The target was sulfur reduction protein DsrE, from bacteria.

Target sequence: MASCRNPRGSRWGLRPGTVAPGGGEAFKPFFVEAAVAERYLLIITHAKDDEDRANAALAFAAALAADGHEVAIFFLFEGANLARRGVAETIAGRNYAPVRDLLPLLRDAKVELMVCGACAKTYAIGAAELIEGCKIVQIPTVTALMAGRQTLTF

Starting minibinder sequence: GGPSRRELRRMEREERRDIIEAAQGMMRRNRARHRSGQISRAQLEHNLRLVRQLEKVQLEAADRYYAALA

Backbone model:
Amino acid sequence: MASCRNPRGSRWGLRPGTVAPGGGEAFKPFFVEAAVAERYLLIITHAKDDEDRANAALAFAAALAADGHEVAIFFLFEGANLARRGVAETIAGRNYAPVRDLLPLLRDAKVELMVCGACAKTYAIGAAELIEGCKIVQIPTVTALMAGRQTLTF
Amino acid sequence: GGPSRRELRRMEREERRDIIEAAQGMMRRNRARHRSGQISRAQLEHNLRLVRQLEKVQLEAADRYYAALA
């Protein structure tokens, strides 16, 4: 690194909206939290077998997407059932915003959806039964996407 | 036994505050990305709509929880 940056970022002083009421000299955080969009791959391994985990996984996806990050989802094992039309709408984890309320947000955010081909065979999920935009993929396709993404497994 | 009515009201206020503050943080980060040129104005407006949608459904879930305990 050619230059030594102040740990509070490259810009001294105030961020918009942080001036104290008294017109004081309140300074915004040294760096506005690095607002770099990141790329995430979420591997989701539960559906009706564990509604809390399935719901939490989709809530993470929704929050990451709303926060401006690129999100891709890979449905695996029991989670492959979320790729079947009609299933995700039924998922309601305890005290979560239920998945049916999150689905419009995920659709609007154009979250990339993939399901494991082996698991689709296991659960007899054909192409005609897939939720809109979901693609059946093989593991090597997914591992190629892992480069440069943070991967979370649910 | 369980939490008193006063404790439930406190828990409800705290949860709602946390949800609102998280949404505000997301909005701030999205605006910062726009200012730095990482996303367009259209993408910013889209993302702010997503933040408001998420906030709404989270507040509705909290409301259902505390209404059921009242």
């Amino acid at each position: 690194m050619a230059s030594c940056r102040n740990p509070r970022g490259s810009r001294w002083g105030l961020r918009p909206g942080t001036v104290a009421p008294g017109g004081g000299e309140a300074f915004k955080p040294f760096f506005v939290e690095a607002a770099v969009a990141e790329r995430y791959l979420l591997i989701i391994t539960h559906a009706k077998d564990d509604e809390d985990r399935a719901n939490a996984a989709l809530a993470f996806a929704a929050a990451l997407a709303a926060d401006g990050h690129e999100v891709a989802i890979f449905f695996l094992f029991e989670g492959a059932n979320l790729a079947r039309r009609g299933v995700a709408e039924t998922i309601a984890g305890r005290n979560y915003a239920p998945v049916r309320d999150l689905l419009p947000l995920l659709r609007d955010a154009k979250v990339e959806l993939m399901v494991c081909g082996a698991c689709a065979k296991t659960y007899a999920i054909g192409a005609a039964e897939l939720i809109e935009g979901c693609k059946i993929v093989q593991i090597p396709t997914v591992t190629a996407l892992m480069a440069g993404r943070q991967t979370l497994t649910f | 036994g369980g939490p008193s009515r006063r404790e439930l009201r406190r828990m409800e206020r705290e949860e709602r505050r946390d949800i609102i503050e998280a949404a505000q943080g997301m909005m701030r980060r999205n605006r910062a990305r726009h200012r730095s040129g990482q996303i367009s104005r259209a993408q910013l407006e889209h993302n702010l709509r997503l933040v408001r949608q998420l906030e709404k459904v989270q507040l509705e879930a909290a409301d259902r929880y505390y209404a059921a305990l009242a």

All structures and binding effects described here were predicted by assessing computer-generated interfaces, and none was measured.

The first variant carried Leu50Met and Leu54Phe in the binder's second helix. Leu50 had rested against target Ala66, Leu105, Asp108 and Ala109, and Leu54 against target Ala62, Ala63 and Leu105. Predicted affinity was lower than for the starting design, which remained the incumbent. Phe54 additionally reached target Leu102, but Met50 lost target Leu105 and Asp108, suggesting that the leucines fitted this largely nonpolar patch better.

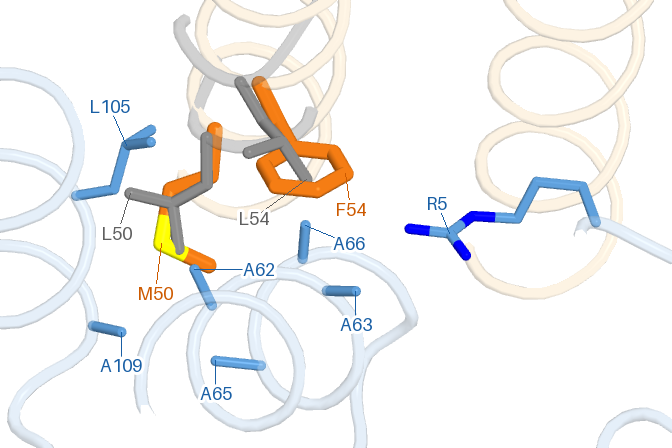
Leu50Met and Leu54Phe near target Ala62, Ala66 and Leu105, with old side chains gray, new ones orange and target residues blue. Dashes in these pictures mark polar contacts in a single prediction; the text goes by what most predictions agree on, which may be fewer bonds.

Next came Arg29Tyr, Asn30His and Leu50Ile. In the first helix, Arg29 had formed a salt bridge with target Asp67, and Asn30 a hydrogen bond to the target's Ala66 backbone; Leu50 lay in the nonpolar patch. The variant scored far below the incumbent and could not be placed reliably. Losing the charge pair may have contributed.

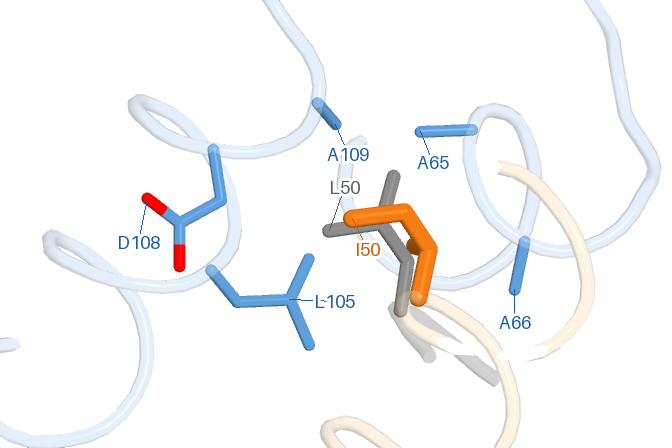
Leu50Ile beside target Ala66, Leu105, Asp108 and Ala109.

Val57Thr and Gln58Met altered a second-helix valine that touched target Ala97 and Asp101, and a glutamine without a steady partner. Predicted affinity was much lower. Thr57 kept only the Asp101 contact, Met58 found none, and binder Met26 lost target Ala63. A hydroxyl probably suited the Ala97 surface less well than valine's methyl group.

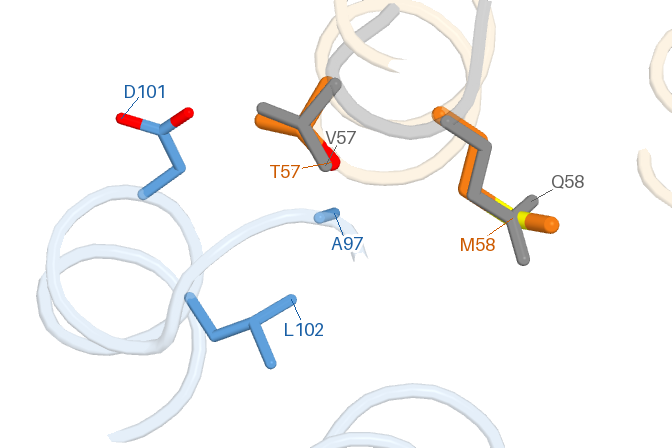
Val57Thr and Gln58Met with target Ala97, Asp101 and Leu102.

Met26Asn was paired with Gln38Val. Met26, in the first helix, had covered target Ala63, Ala66 and Asp67, while Gln38, in the loop, hydrogen-bonded to the target's Ala35 backbone. This pair scored far below the incumbent. No dependable binding mode emerged, perhaps because short, polar asparagine could not cover the alanines.

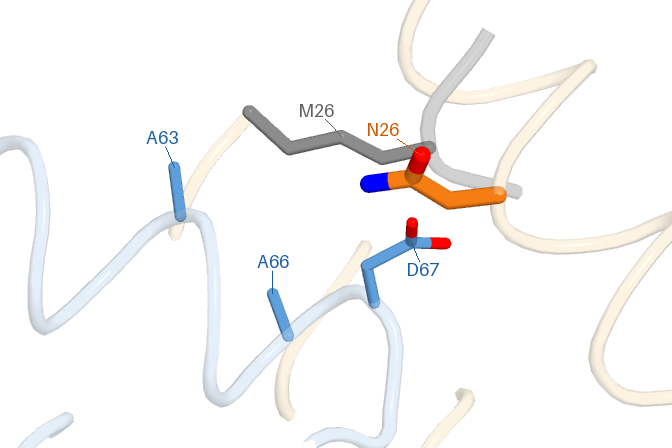
Met26Asn beside target Ala63, Ala66 and Asp67.

Gln53Ala and Gln58Asn shortened two second-helix residues, the first grazing target Leu105 and Asp108, the second lacking steady contact. Predicted affinity was essentially unchanged, and the incumbent stayed. Ala53 settled against target Leu105 and Asn58 brushed target Ala97, so neither glutamine seemed essential.

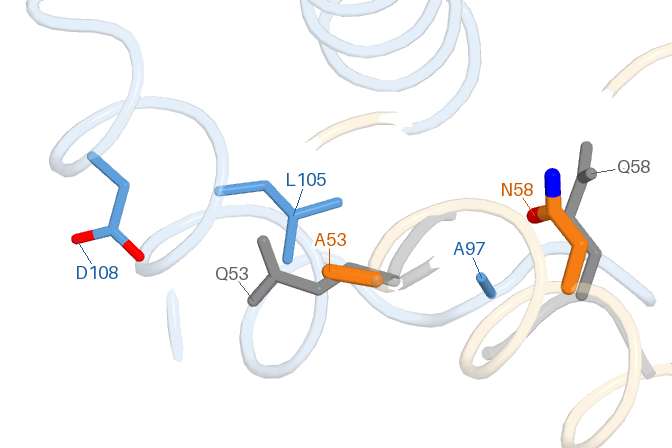
Gln53Ala and Gln58Asn with target Ala97, Leu105 and Asp108.

Met26Gly removed the side chain covering target Ala63, Ala66 and Asp67, while Gln53Trp enlarged the one skimming target Leu105 and Asp108. The result scored far below the incumbent, with its placement uncertain. Glycine could have sacrificed both packing and helix stability, or tryptophan could have crowded the edge.

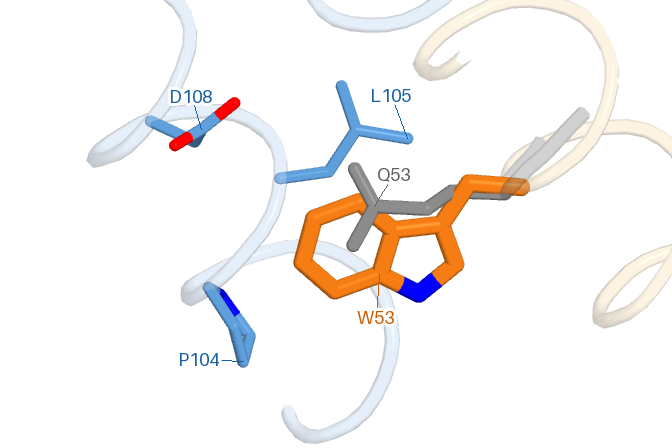
Gln53Trp near target Pro104, Leu105 and Asp108.

Arg29Tyr returned alongside Leu50Asp, replacing the partner of target Asp67 and the leucine between target Ala66 and Leu105. Predicted affinity was far lower, and the model found no convincing arrangement. Besides the missing salt bridge, a carboxylate among nonpolar residues and near target Asp108 was probably costly.

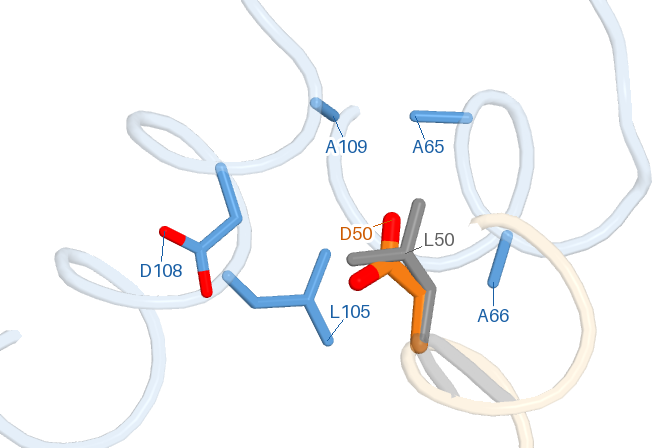
Leu50Asp, overlaid on the earlier pose, with target Ala66, Leu105 and Asp108.

Asn30Lys and Asn47Thr changed the hydrogen-bond partner of the target's Ala66 backbone and a second-helix residue lightly touching target Ala66 and Gly68. They scored far below the incumbent. The complex was too uncertain to read, though lysine may have been too long to reproduce asparagine's close bond.

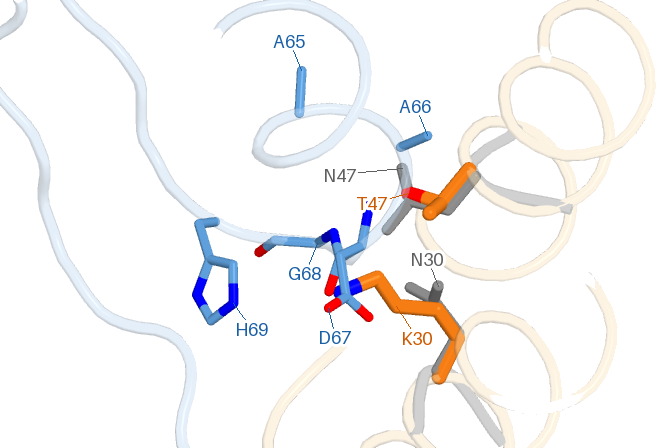
Asn30Lys and Asn47Thr, overlaid on the earlier pose, near target Ala66, Asp67 and Gly68.

Arg28His, Arg29Glu and Val51Ile came together. Arg28 had no steady partner, Arg29 paired with target Asp67, and Val51 leaned on target Ala66. Predicted affinity was much lower, without a trustworthy pose. Glu29 would have turned attraction to target Asp67 into repulsion, a plausible but unisolated cause.

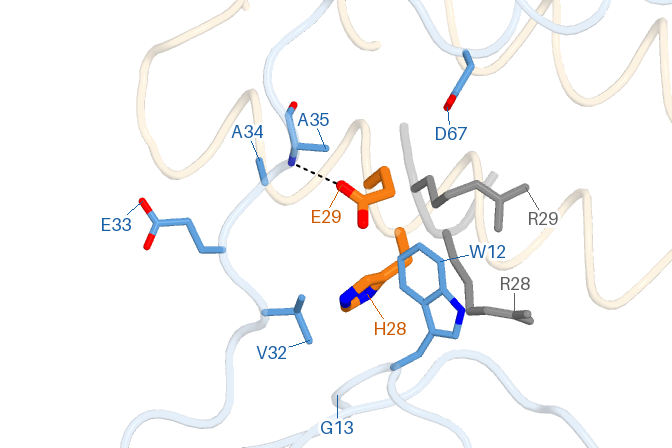
Arg28His and Arg29Glu with target Glu33, Ala35 and Asp67.

Another variant combined Ala32Ile, His46Asn and Gln53Tyr. Ala32 had brushed target Ala35, His46 lay against target Asp108 and bonded to its backbone, and Gln53 skimmed target Leu105 and Asp108. It scored far below the incumbent. Ile32 met target Ala35, Asn46 kept only the backbone bond, and Tyr53 touched target Ala97, Asp101 and Leu105, hydrogen-bonding to Asp101. However, the binder shifted, and its Met26, Leu50 and Leu54 lost target Ala63, Ala109 and Leu105, respectively. New peripheral contacts apparently did not repay the disturbed central packing.

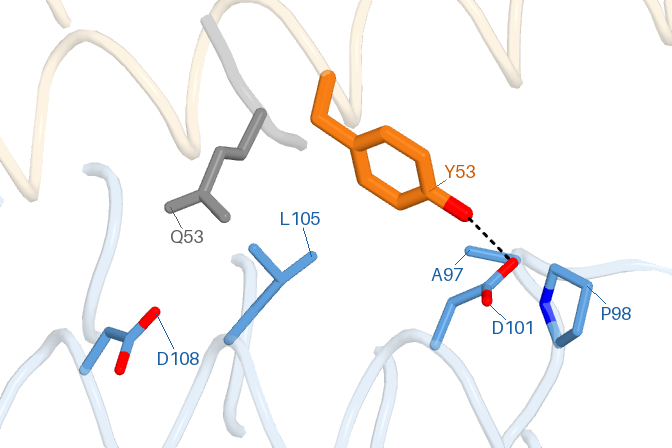
Gln53Tyr among target Ala97, Asp101 and Leu105.

Arg33Leu, Leu54Asn and Ala61Val spanned both helices. Arg33 had hydrogen-bonded to the target backbone at Ala35 and Asp67, Leu54 sat on target Ala62, Ala63 and Leu105, and Ala61 met target Ala97. Predicted affinity was far lower, and no reliable complex resulted. Leucine could not supply arginine's side-chain bonds, and asparagine likely suited the nonpolar patch poorly.

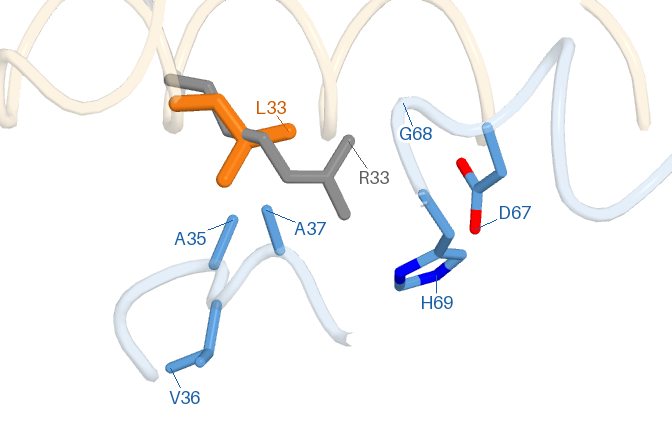
Arg33Leu near target Ala35, Ala37 and Asp67.

Glu15Gln neutralized a first-helix residue without steady contacts, and Ala61Ser added a hydroxyl beside target Ala97. This variant scored above the incumbent and replaced it. Ser61 kept that contact and hydrogen-bonded to the target's Tyr96 backbone, while binder Glu60 no longer lay close to the like-charged target Asp101. Gln15 still had no partner. The bond or the reduced repulsion may have helped, but neither mutation was tested alone.

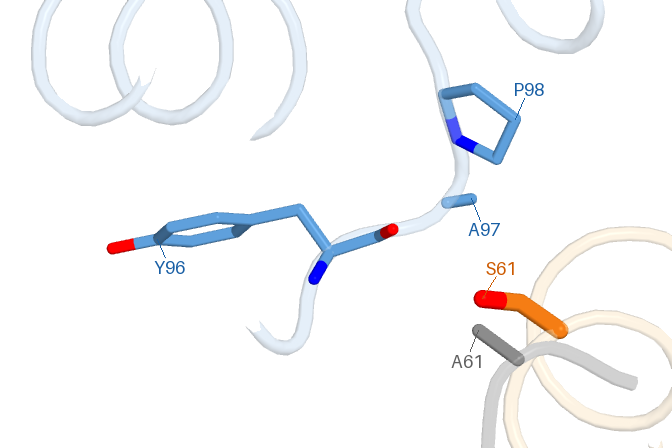
Ala61Ser beside target Tyr96, Ala97 and Pro98.

Asn47Gln, Gln53Glu and Leu54Pro were then made in the second helix. Asn47 had grazed target Ala66 and Gly68, Gln53 now rested on target Leu105, and Leu54 covered target Ala62, Ala63 and Leu105. Predicted affinity was much lower, with the pose unresolved. Proline probably distorted the helix, and Glu53 would have added charge near acidic target residues.

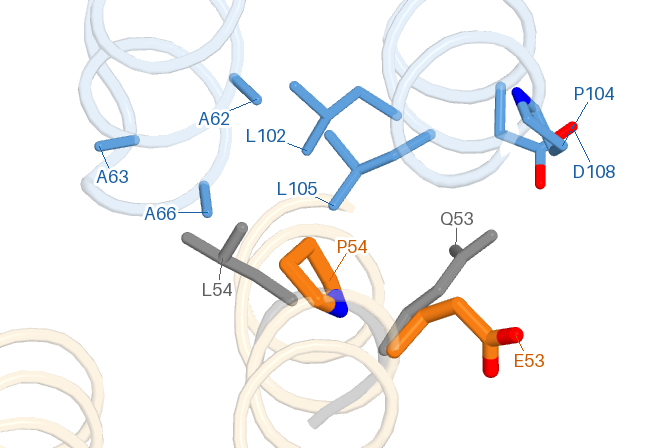
Gln53Glu and Leu54Pro, overlaid on the earlier pose, near target Ala62, Leu105 and Asp108.

Glu12Asn and Gln43Thr, at positions without steady contacts, accompanied Gln53Ala, at the contact with target Leu105. Predicted affinity was higher, making this the incumbent. Asn12 and Thr43 found no partners, Ala53 only brushed target Leu105, and binder Leu50 lost that residue, but binder Gln15 gained a hydrogen bond to target Asn95. That bond might have helped, although the contacts did not clearly explain the gain. Gln53Ala had earlier been part of a neutral pair.

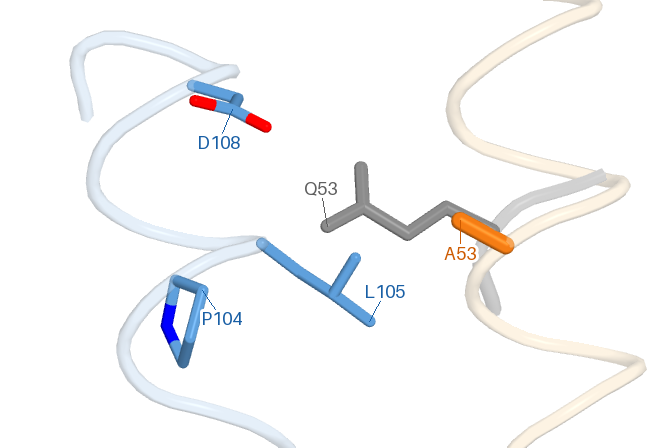
Gln53Ala near target Pro104, Leu105 and Asp108.

Gln38Leu was combined with the reversion Ser61Ala. Gln38 by then only skimmed target Val36 and Ala37, while Ser61 bonded to the target backbone at Tyr96 and Ala97. The variant scored level with the incumbent, which was retained. Leu38 brushed target Ala34 and Ala35, Ala61 touched target Ala97 without hydrogen bonds, and binder Glu60 again approached target Asp101. Serine thus seemed dispensable here, unless Leu38 offset its loss.

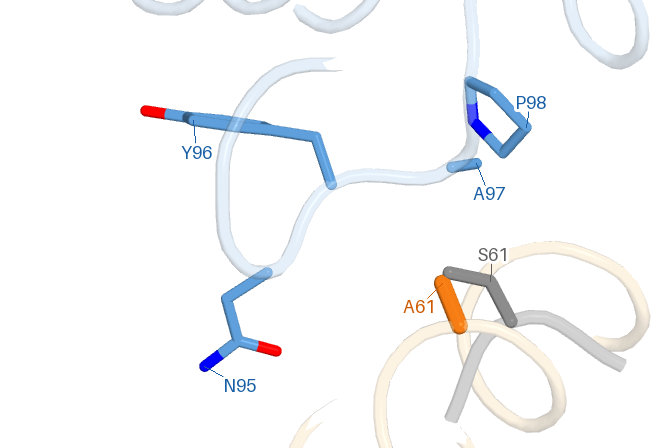
Ser61Ala beside target Asn95, Tyr96 and Ala97.

Met26Lys and Leu50Ile changed residues then touching target Ala63 and Asp67, and target Ala66, Asp108 and Ala109, respectively. The pair scored below the incumbent. Lys26 lay along target Ala63, Ala66 and Asp67 without forming a salt bridge, Ile50 lost target Asp108, and binder Gln15 lost its bond to target Asn95. Lysine's charge may have gone uncompensated, and isoleucine's branching may have fitted less well.

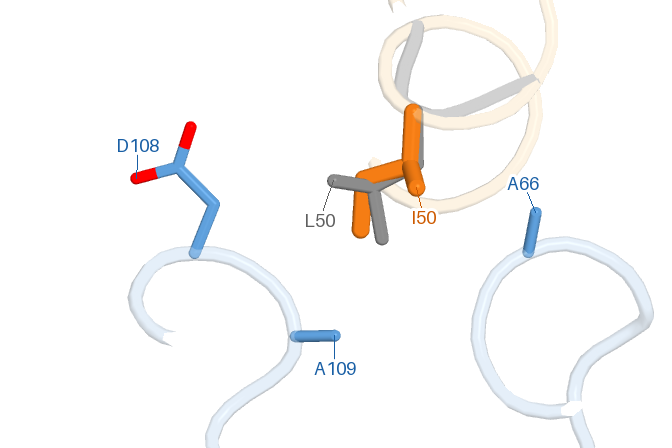
Leu50Ile, with the old binder overlaid on the new pose, near target Ala66, Asp108 and Ala109.

The best design carried Glu12Asn, Glu15Gln, Gln43Thr, Gln53Ala and Ala61Ser. Its predicted affinity was far higher than the starting design's, and its interface was modelled with confidence.

Best design sequence: GGPSRRELRRMNREQRRDIIEAAQGMMRRNRARHRSGQISRATLEHNLRLVRALEKVQLESADRYYAALA

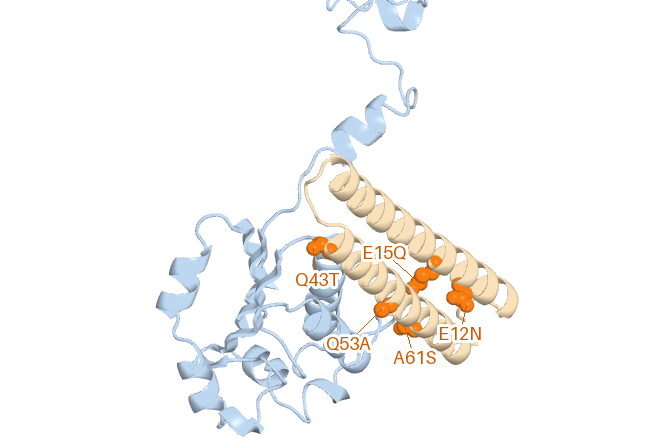
The whole final complex, with the target pale blue, the binder pale orange and side chains differing from the start as orange spheres.

Although mutations were only tested in groups, the predictions favored keeping binder Met26, Leu50, Val51, Leu54 and Val57 as a nonpolar surface over target Ala62, Ala63, Ala66, Ala97, Leu105 and Ala109. They also favored Arg29 opposite target Asp67, with Asn30, Arg33 and His46 bonding to the target backbone at Ala66, Asp67 and Asp108. At the target's Asn95 to Ala97 loop, a neutral amide at binder position 15 and serine or alanine at 61 were compatible with the highest predicted affinity, as was a small residue at 53. Variants fared poorly when they put polar groups, glycine or proline in the nonpolar surface, reshaped its leucines, removed the positive charge at 29 or placed an aromatic ring at 53.